# Interface mutations in a minibinder against a UspA domain protein

Target, a UspA domain-containing protein from Pentapetalae: MAEEKSGKKKVMVAIDDSDCSKHALKWTLVYLKDSLDDSDIILFTAQPPLDLSCVYASSYGAAPMELINSMQENHKNAGLNRLEEGAKICAESGVTPRKAMEIGNPKEAICDAVKKLGVDLLIVGSNGKGALERTFLGSVSNYCVNKAKCPVLVVRAKA

Starting minibinder, 63 residues: HIHIRRFDLTKGPTPEPAERNPKRETKILVRRGLELWEEGVDNLAFNMKDPDGSDAFIYLVRQ

Modelled complex:
């Protein structure tokens, strides 16, 4: 049974720990909320896989499994907490978002989520964590603009 | 700095009057961009500015 969209738009805001992504979310709530009132809002975060190479180098063969499990759980919880922070921001504007998280490379995970969830509009910040370039788009936003199967709204914070 | 790209909608129906209310203009431009996407228009981008100096761009790009 093919289930087409029932006329309710899905708008996804991709967030990470950057000020740019938080600004993009707040901007959306201020300027687009009324335009998107009959839309489902999805908060999405892609949590990159935890890099454990430094842990292995520093553990010297100590019982690494319990430490690794704890670090992976804390890593997952950081993504979940990020989504909860975003949801609190939405609640201040009377919006209750759907929350979604994937572990993976952010640019690929976001685009896969757009397709998987049937997203009609993707909203991203112009740059991600650690970006300092004066480029038009950061790595993630540039990839999304070119690969996502929907229109992409890119929000840039003022310097 | 971000380059401003012109939106070709100036050749088609334009909302009248063209108000300088940034909040209203943003809503109109985003809504129009989504309509163009559904009509199959691509390879366009346009810029939206708000009073606090933030920029927003909507991109209509297909592979």
């Amino acid at each position: 049974m093919a289930e087409e969209k029932s006329g309710k738009k899905k708008v996804m805001v991709a967030i990470d720990d950057s000020d740019c992504s938080k600004h993009a979310l707040k901007w959306t709530l201020v300027y687009l909320k009324d335009s998107l009132d009959d839309s489902d809002i999805i908060l999405f975060t892609a949590q990159p896989p935890l890099d454990l190479s430094c842990v292995y180098a520093s553990s010297y063969g100590a019982a690494p499994m319990e430490l690794i499990n704890s670090m992976q759980e804390n890593h997952k919880n950081a993504g979940l907490n990020r989504l909860e922070e975003g949801a609190k921001i939405c609640a201040e504007s009377g919006v209750t978002p759907r929350k979604a998280m994937e572990i993976g490379n952010p640019k690929e995970a976001i685009c896969d989520a757009v397709k998987k969830l049937g997203v009609d509009l993707l909203i991203v910040g112009s740059n991600g964590k650690g970006a300092l370039e004066r480029t038009f788009l950061g790595s993630v936003s540039n990839y999304c603009v070119n690969k996502a199967k929907c229109p992409v709204l890119v929000v840039r914070a003022k310097a | 700095h971000i380059h401003i790209r012109r939106f070709d909608l100036t050749k088609g129906p334009t909302p009248e009057p063209a108000e300088r209310n940034p909040k209203r203009e943003t809503k109109i431009l985003v809504r129009r961009g989504l309509e163009l996407w559904e009509e199959g228009v691509d390879n366009l981008a346009f810029n939206m500015k708000d009073p606090d100096g933030s920029d927003a761009f909507i991109y209509l790009v297909r592979q």

The site combines a target strand, Val152 to Arg156, with a neighbouring helix bearing Trp27, Tyr31, Leu32 and Ser35. The binder's third strand pairs with the target strand through backbone hydrogen bonds. Its helix lies across the target helix and extends to the target loop around Pro151. All structures and binding changes described here are computed predictions, not laboratory measurements.

## The paired strand and its flanks

Step 1, Ile58Val/Tyr59Phe, underperforms the starting design in silico. In the binder's third strand, Ile58 rests on target Pro151, while Tyr59 meets target Val145 and Val154 and pairs its backbone with target Val152. The mutations remove only a methyl group and a hydroxyl, yet the variant cannot be placed reliably on the target. The start remains the current lead.

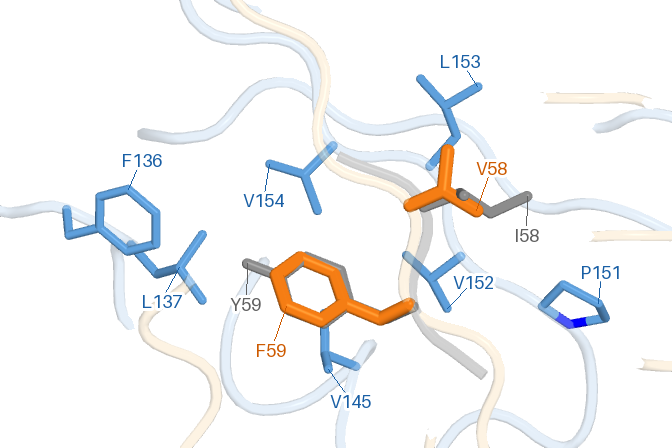
Ile58Val/Tyr59Phe near target Val145, Pro151 and Val154, with old side chains gray, new ones orange and target residues blue. The close-ups each come from a single predicted structure, whose polar contacts are dashed; the text counts only contacts that most of the models share.

With Asp55Lys/Gln63Ala in step 2, the modelled interaction gets weaker. Binder Asp55 pairs with target Arg156, and the binder's terminal Gln63 hydrogen bonds to target Asn146, Lys147 and Lys149. Lysine may repel the arginine, and alanine has no side-chain amide to offer, although the variant's own contacts are uncertain.

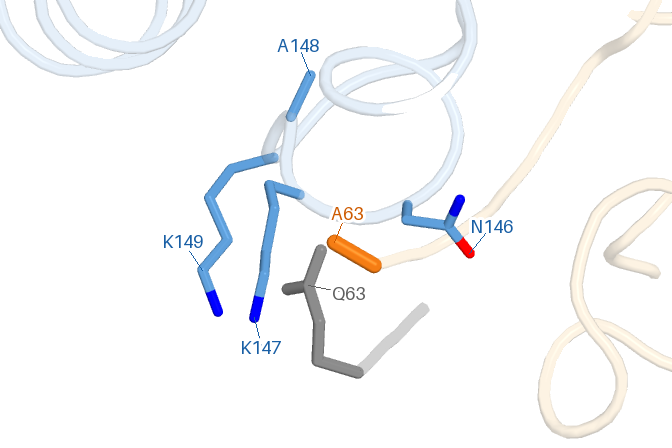
Gln63Ala beside the target loop from Asn146 to Lys149.

Step 3 introduces Leu34Ala/Phe57Leu and weakens the modelled interaction. Leu34 on the binder helix sits against target Leu121 and Pro151, and Phe57 on the binder strand against target Phe136. Both replacements are smaller and could leave nonpolar surface uncovered, but no dependable arrangement emerges to confirm this.

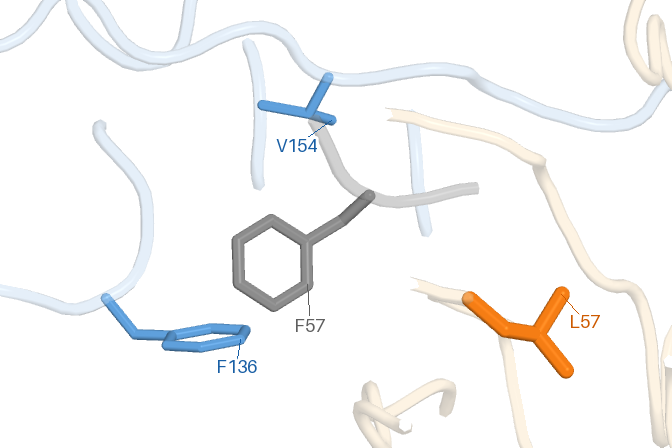
Phe57Leu with target Phe136 and Val154, the variant overlaid on the earlier design's pose.

Trp37Tyr/Asp52Tyr, in step 4, underperforms the current lead in silico. Trp37 on the binder helix covers target Cys150 and Pro151, whereas Asp52 in a binder loop only grazes target His23 and Lys158. The smaller ring at position 37 is a plausible cost, though the variant's placement is unresolved.

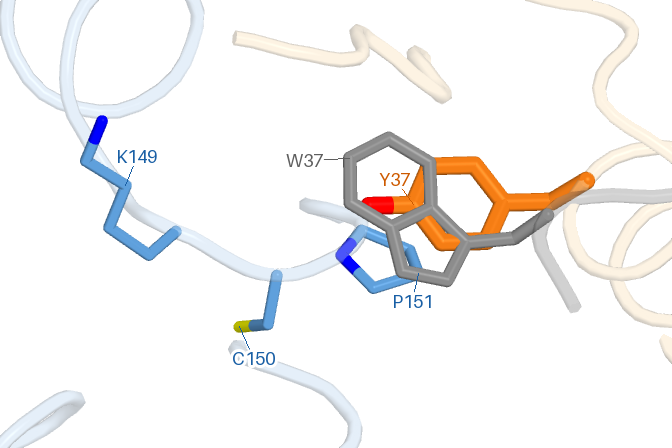
Trp37Tyr next to target Lys149, Cys150 and Pro151.

In step 5, Ile2Val/Tyr59Lys gives a weaker modelled interaction. Binder Ile2 has no lasting contact with the target, so suspicion falls on position 59, where a flexible, charged chain replaces a ring lying against target valines. The new contacts cannot be assigned with confidence.

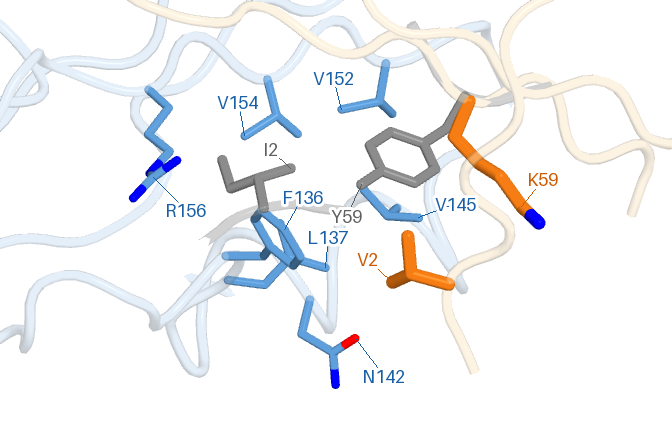
Ile2Val/Tyr59Lys, shown with target residues including Leu137, Val145 and Val154.

## The helix face and the strand near target Phe136

Step 6, Leu34Phe/Asp52Ala, underperforms in silico. Phenylalanine may be too bulky for the spot that binder Leu34 occupies against target Leu121 and Pro151, while alanine removes a peripheral charge from the binder loop. With two mutations and no reliable model of the complex, the cause stays open.

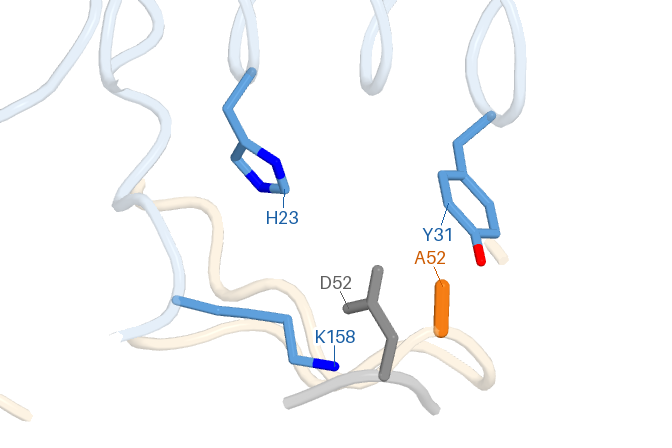
Asp52Ala with target His23, Tyr31 and Lys158.

Lys27Tyr/Glu38Gln makes the modelled interaction weaker in step 7. On the binder helix, Lys27 leans on target Ser35 and Glu38 forms a salt bridge with target Lys9. Glutamine cannot keep that charge pairing, and a tyrosine ring may fit poorly beside the target helix. Where this variant sits is unclear.

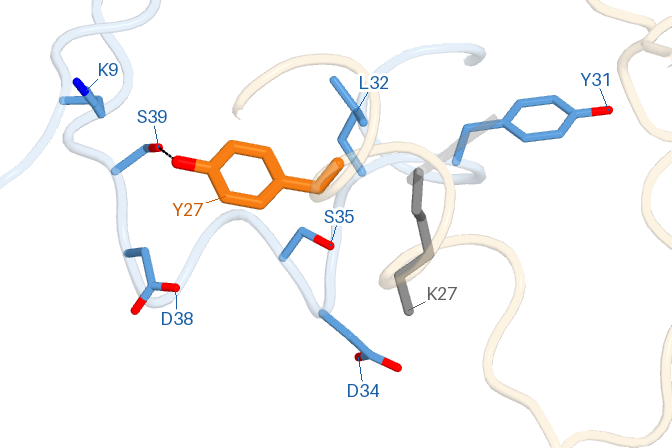
Lys27Tyr among target residues including Tyr31, Leu32, Ser35 and Asp38.

Step 8, Lys27Asn/Phe57Arg, outperforms the start by a wide margin in silico and becomes the current lead. Binder Asn27 hydrogen bonds to the backbone of target Tyr31 and Ser35 and to the Ser35 side chain, and it also contacts target Leu32. Its short amide appears better matched to these polar groups than the long lysine. Binder Arg57 retains the contact with target Phe136 and the backbone bond to Val154, and binder Lys23 now reaches target Val30. The new bonds point to Asn27, but neither mutation is tested alone.

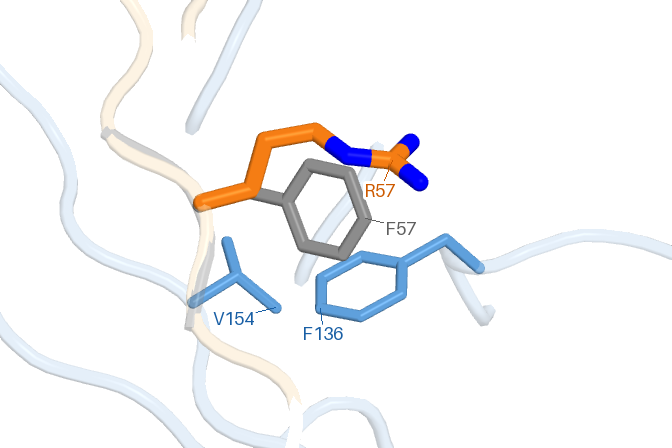
Phe57Arg alongside target Phe136 and Val154.

Under Trp37Val/Asp55Ser in step 9, the modelled interaction gets much weaker. In the current lead, Trp37 spans target Lys149, Cys150 and Pro151, and Asp55 forms a salt bridge with target Arg156. Valine offers far less surface and serine has no charge, so either could explain why the variant lacks a well-defined position.

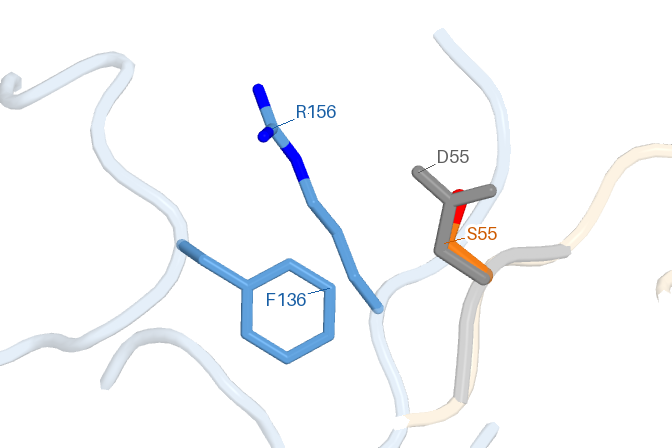
Asp55Ser near target Phe136 and Arg156.

Step 10 makes the single mutation Asp55Glu, which outperforms the current lead in silico and is carried forward. Binder Glu55 keeps both the backbone hydrogen bond and the salt bridge to target Arg156, while binder Pro51 loses touch with target Tyr31. The longer side chain may reach the arginine more comfortably, but the contacts alone do not explain the gain.

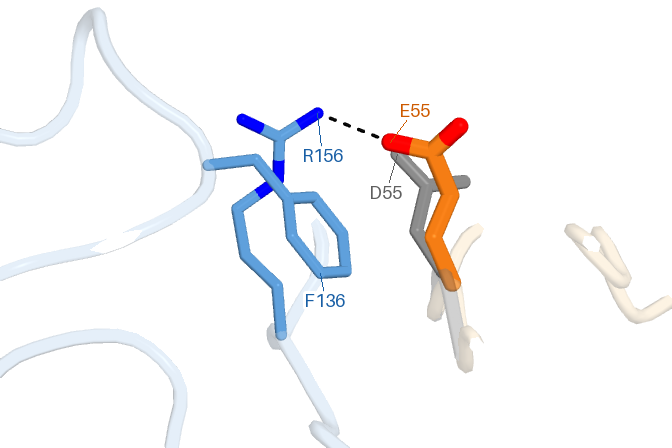
Asp55Glu near target Phe136 and Arg156.

## The polar rim and the patch around target Tyr31

In step 11, Glu38Leu/Gly53Leu underperforms heavily in silico. Leucine at binder position 38 cannot form the salt bridge to target Lys9. Binder Gly53, at the start of the third strand, has only marginal contact with target Lys158, but may permit a backbone shape that leucine disfavors. No trustworthy structure is available to check either idea.

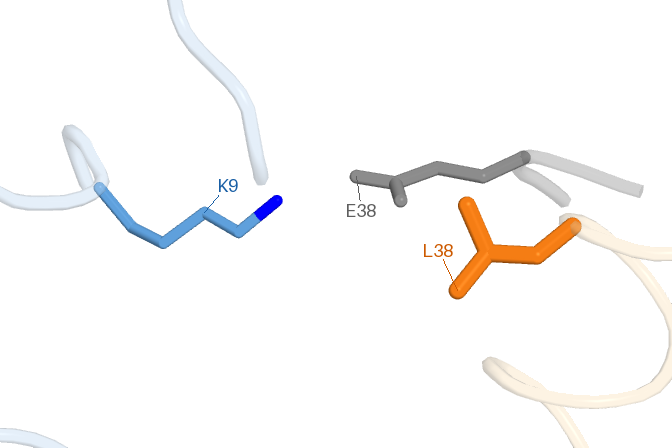
Glu38Leu and target Lys9, with the variant superposed on the earlier design's pose.

Arg31Ser alone, in step 12, leaves the modelled interaction far weaker. Arg31 on the binder helix only brushes target Ser35 in the current lead, yet the serine variant has no settled placement. So slight a contact does not account for the loss, which may instead reflect arginine's charge or reach.

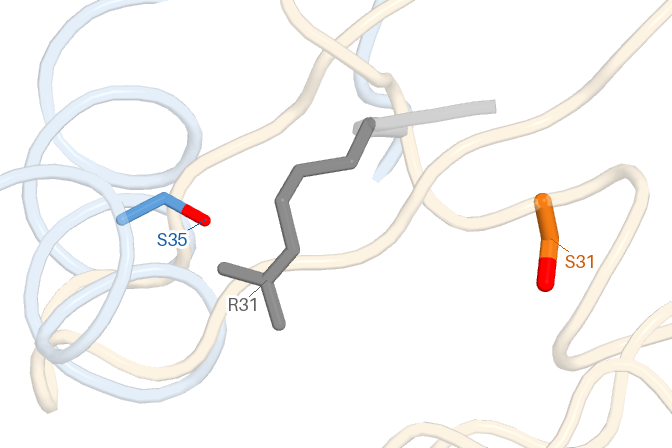
Arg31Ser and target Ser35, with the variant superposed on the earlier design's pose.

Step 13 brings Pro22Ala/Asp50Met, and the modelled interaction gets much stronger, making this the current lead. In the binder's second strand, Met50 gives up aspartate's hydrogen bond to target Trp27 and lies against both Trp27 and Tyr31. A flexible, nonpolar side chain plausibly suits these rings better than a carboxylate. In the binder helix, Ala22 settles against target Tyr31, which proline hardly reached.

Elsewhere, binder Glu19 gains packing and a hydrogen bond with target Tyr31, and binder Arg6 forms a salt bridge with target Glu133. Binder Ser54 releases target His23, and binder Leu60 leaves target Pro151. The gain cannot be divided between the two mutations.

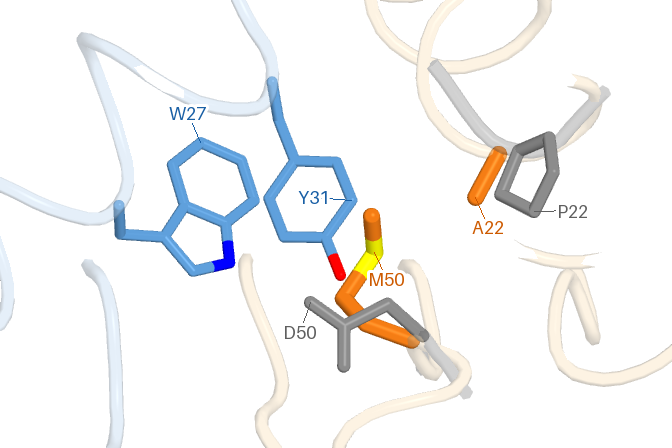
Pro22Ala/Asp50Met with target Trp27 and Tyr31.

Asp52Ala, in step 14, leaves the modelled interaction about the same and is not kept. Binder Asp52 by now rests against target Tyr31, which alanine scarcely reaches. Binder Ala22 also loses that ring, while binder Ser54 picks up target Ala157. The loop carboxylate appears dispensable in this background.

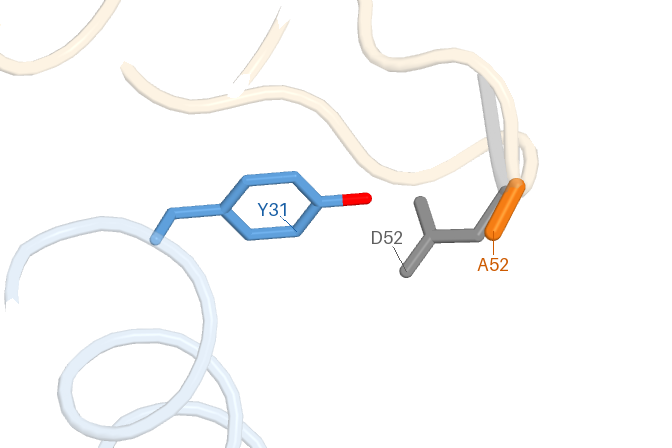
Asp52Ala beside target Tyr31.

Step 15, Asp52Trp, performs on a par with the current lead in silico, so aspartate stays. Despite its size, tryptophan only skims target Tyr31 and Lys158. Binder Ile58 gains contact with target Leu153, while hydrogen bonds from binder Glu19 to target Tyr31 and binder Ser54 to target Trp27 disappear. Position 52 seems to tolerate small and large residues alike.

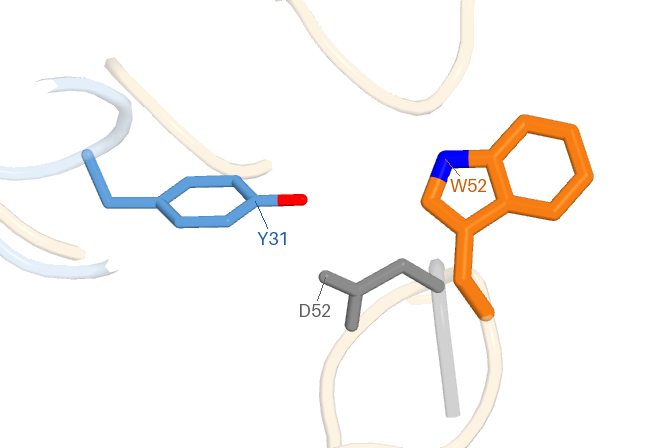
Asp52Trp beside target Tyr31.

## Contacts across the binder's sheet and helix

With Ala22Lys/Tyr59Phe, step 16 underperforms in silico. Binder Phe59 preserves tyrosine's contacts with target Leu137, Val145 and Val154, and the backbone bond to Val152. Binder Lys22 finds no stable partner, and binder Glu19 and Asp52 lose their packing against target Tyr31. This suggests disruption around that ring, although the missing hydroxyl at position 59 may also matter.

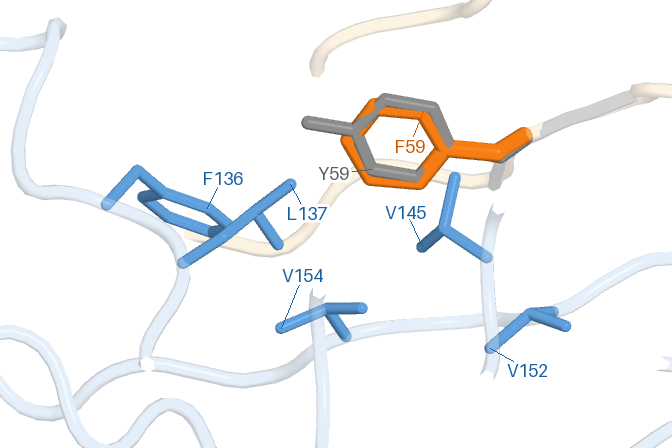
Tyr59Phe among target Phe136, Leu137, Val145, Val152 and Val154.

Step 17, Ile4Leu/Arg6Trp, produces no clear change in the modelled interaction and is not retained. Neither new residue in the binder's first strand holds a contact with the target. Binder Ile4 was marginal already, but Arg6 formed a salt bridge with target Glu133, which therefore seems to contribute little.

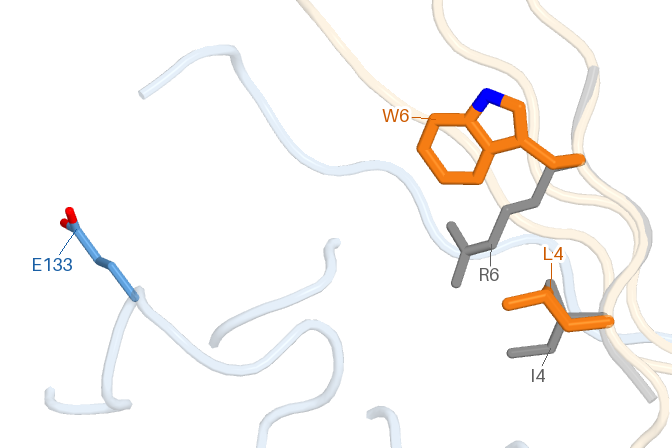
Ile4Leu/Arg6Trp with target Glu133.

Glu38Asp/Ala56Arg weakens the modelled interaction in step 18. Binder Glu38 now sits near the like-charged target Asp120, whereas its shorter replacement pairs with target Lys9. Binder Arg56 keeps alanine's contact with target Trp27, adds Val155 and hydrogen bonds to the target Arg156 backbone. However, binder Arg6, Ala22 and Lys23 lose contacts with target Glu133, Tyr31 and Val30, respectively. The bulky arginine may shift the binder enough to outweigh the local gains.

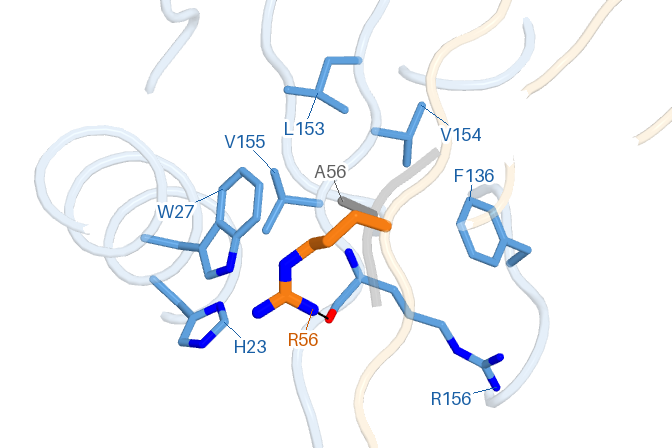
Ala56Arg with target residues including Trp27, Val155 and Arg156.

In step 19, Arg31Tyr underperforms the current lead by a large margin in silico. Binder Arg31 at this stage forms a salt bridge with target Asp38, while tyrosine makes no persistent contact. Binder Asp52 gains a hydrogen bond to target Tyr31, but binder Glu19 loses that ring and binder Arg6 loses target Glu133. Together with Arg31Ser, this suggests a need for a long, positive side chain that bulk alone cannot meet.

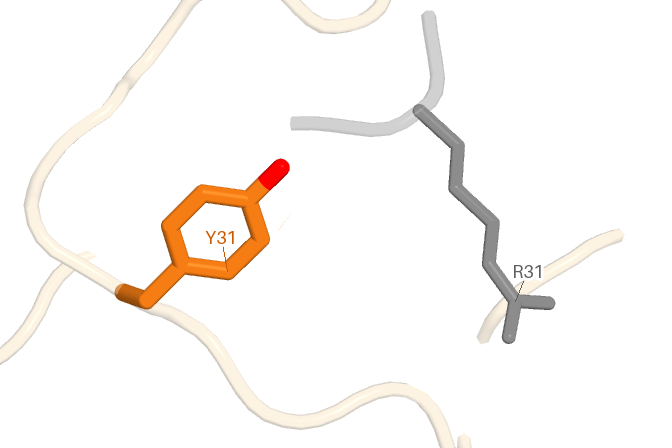
Arg31Tyr, with the earlier binder overlaid on the new pose and no target residue near enough to draw.

## The interface as a whole

The best design in silico comes from step 13 and carries Pro22Ala/Lys27Asn/Asp50Met/Asp55Glu/Phe57Arg. Its modelled interaction is far stronger than that of the start, and its interface is predicted with confidence.

Final sequence: HIHIRRFDLTKGPTPEPAERNAKRETNILVRRGLELWEEGVDNLAFNMKMPDGSEARIYLVRQ

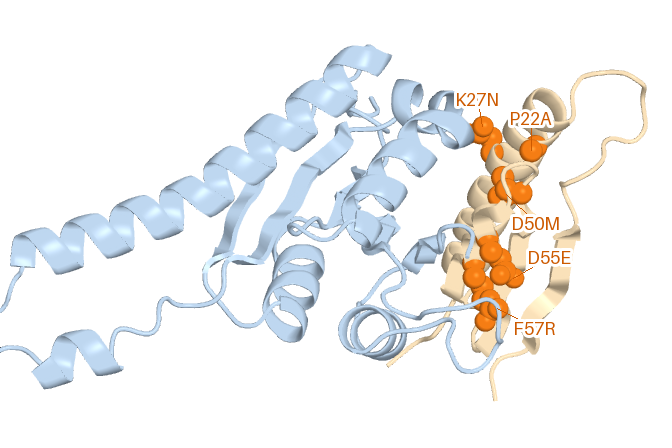
The final complex, with the target pale blue, the binder pale orange and side chains that differ from the start as orange spheres.

The predictions favor a binder strand that pairs with target Val152, Val154 and Arg156. Along it, they prefer glutamate to aspartate at binder position 55, opposite the arginine. The best model also has a small Ala56 against target Trp27, Arg57 reaching target Phe136 and Glu133, and Tyr59 over target Leu137, Val145 and Val154.

Against the target helix, they favor nonpolar Met50 and Ala22 at the aromatic rings, Asn27 bonding to the backbone, and Arg31 facing target Asp38. Binder Leu34 and Trp37 supply hydrophobic cover around target Pro151. Of these preferences, only Arg31 and Glu55 rest on single mutations.

The predictions argue most directly against replacing binder Arg31. Variants that alter Leu34, Trp37, Glu38 or Tyr59, enlarge Ala56 or remove the acid at position 55 also underperform, though always alongside a second mutation. Binder positions 4, 6 and 52 accept the tested replacements in the final background with little predicted effect.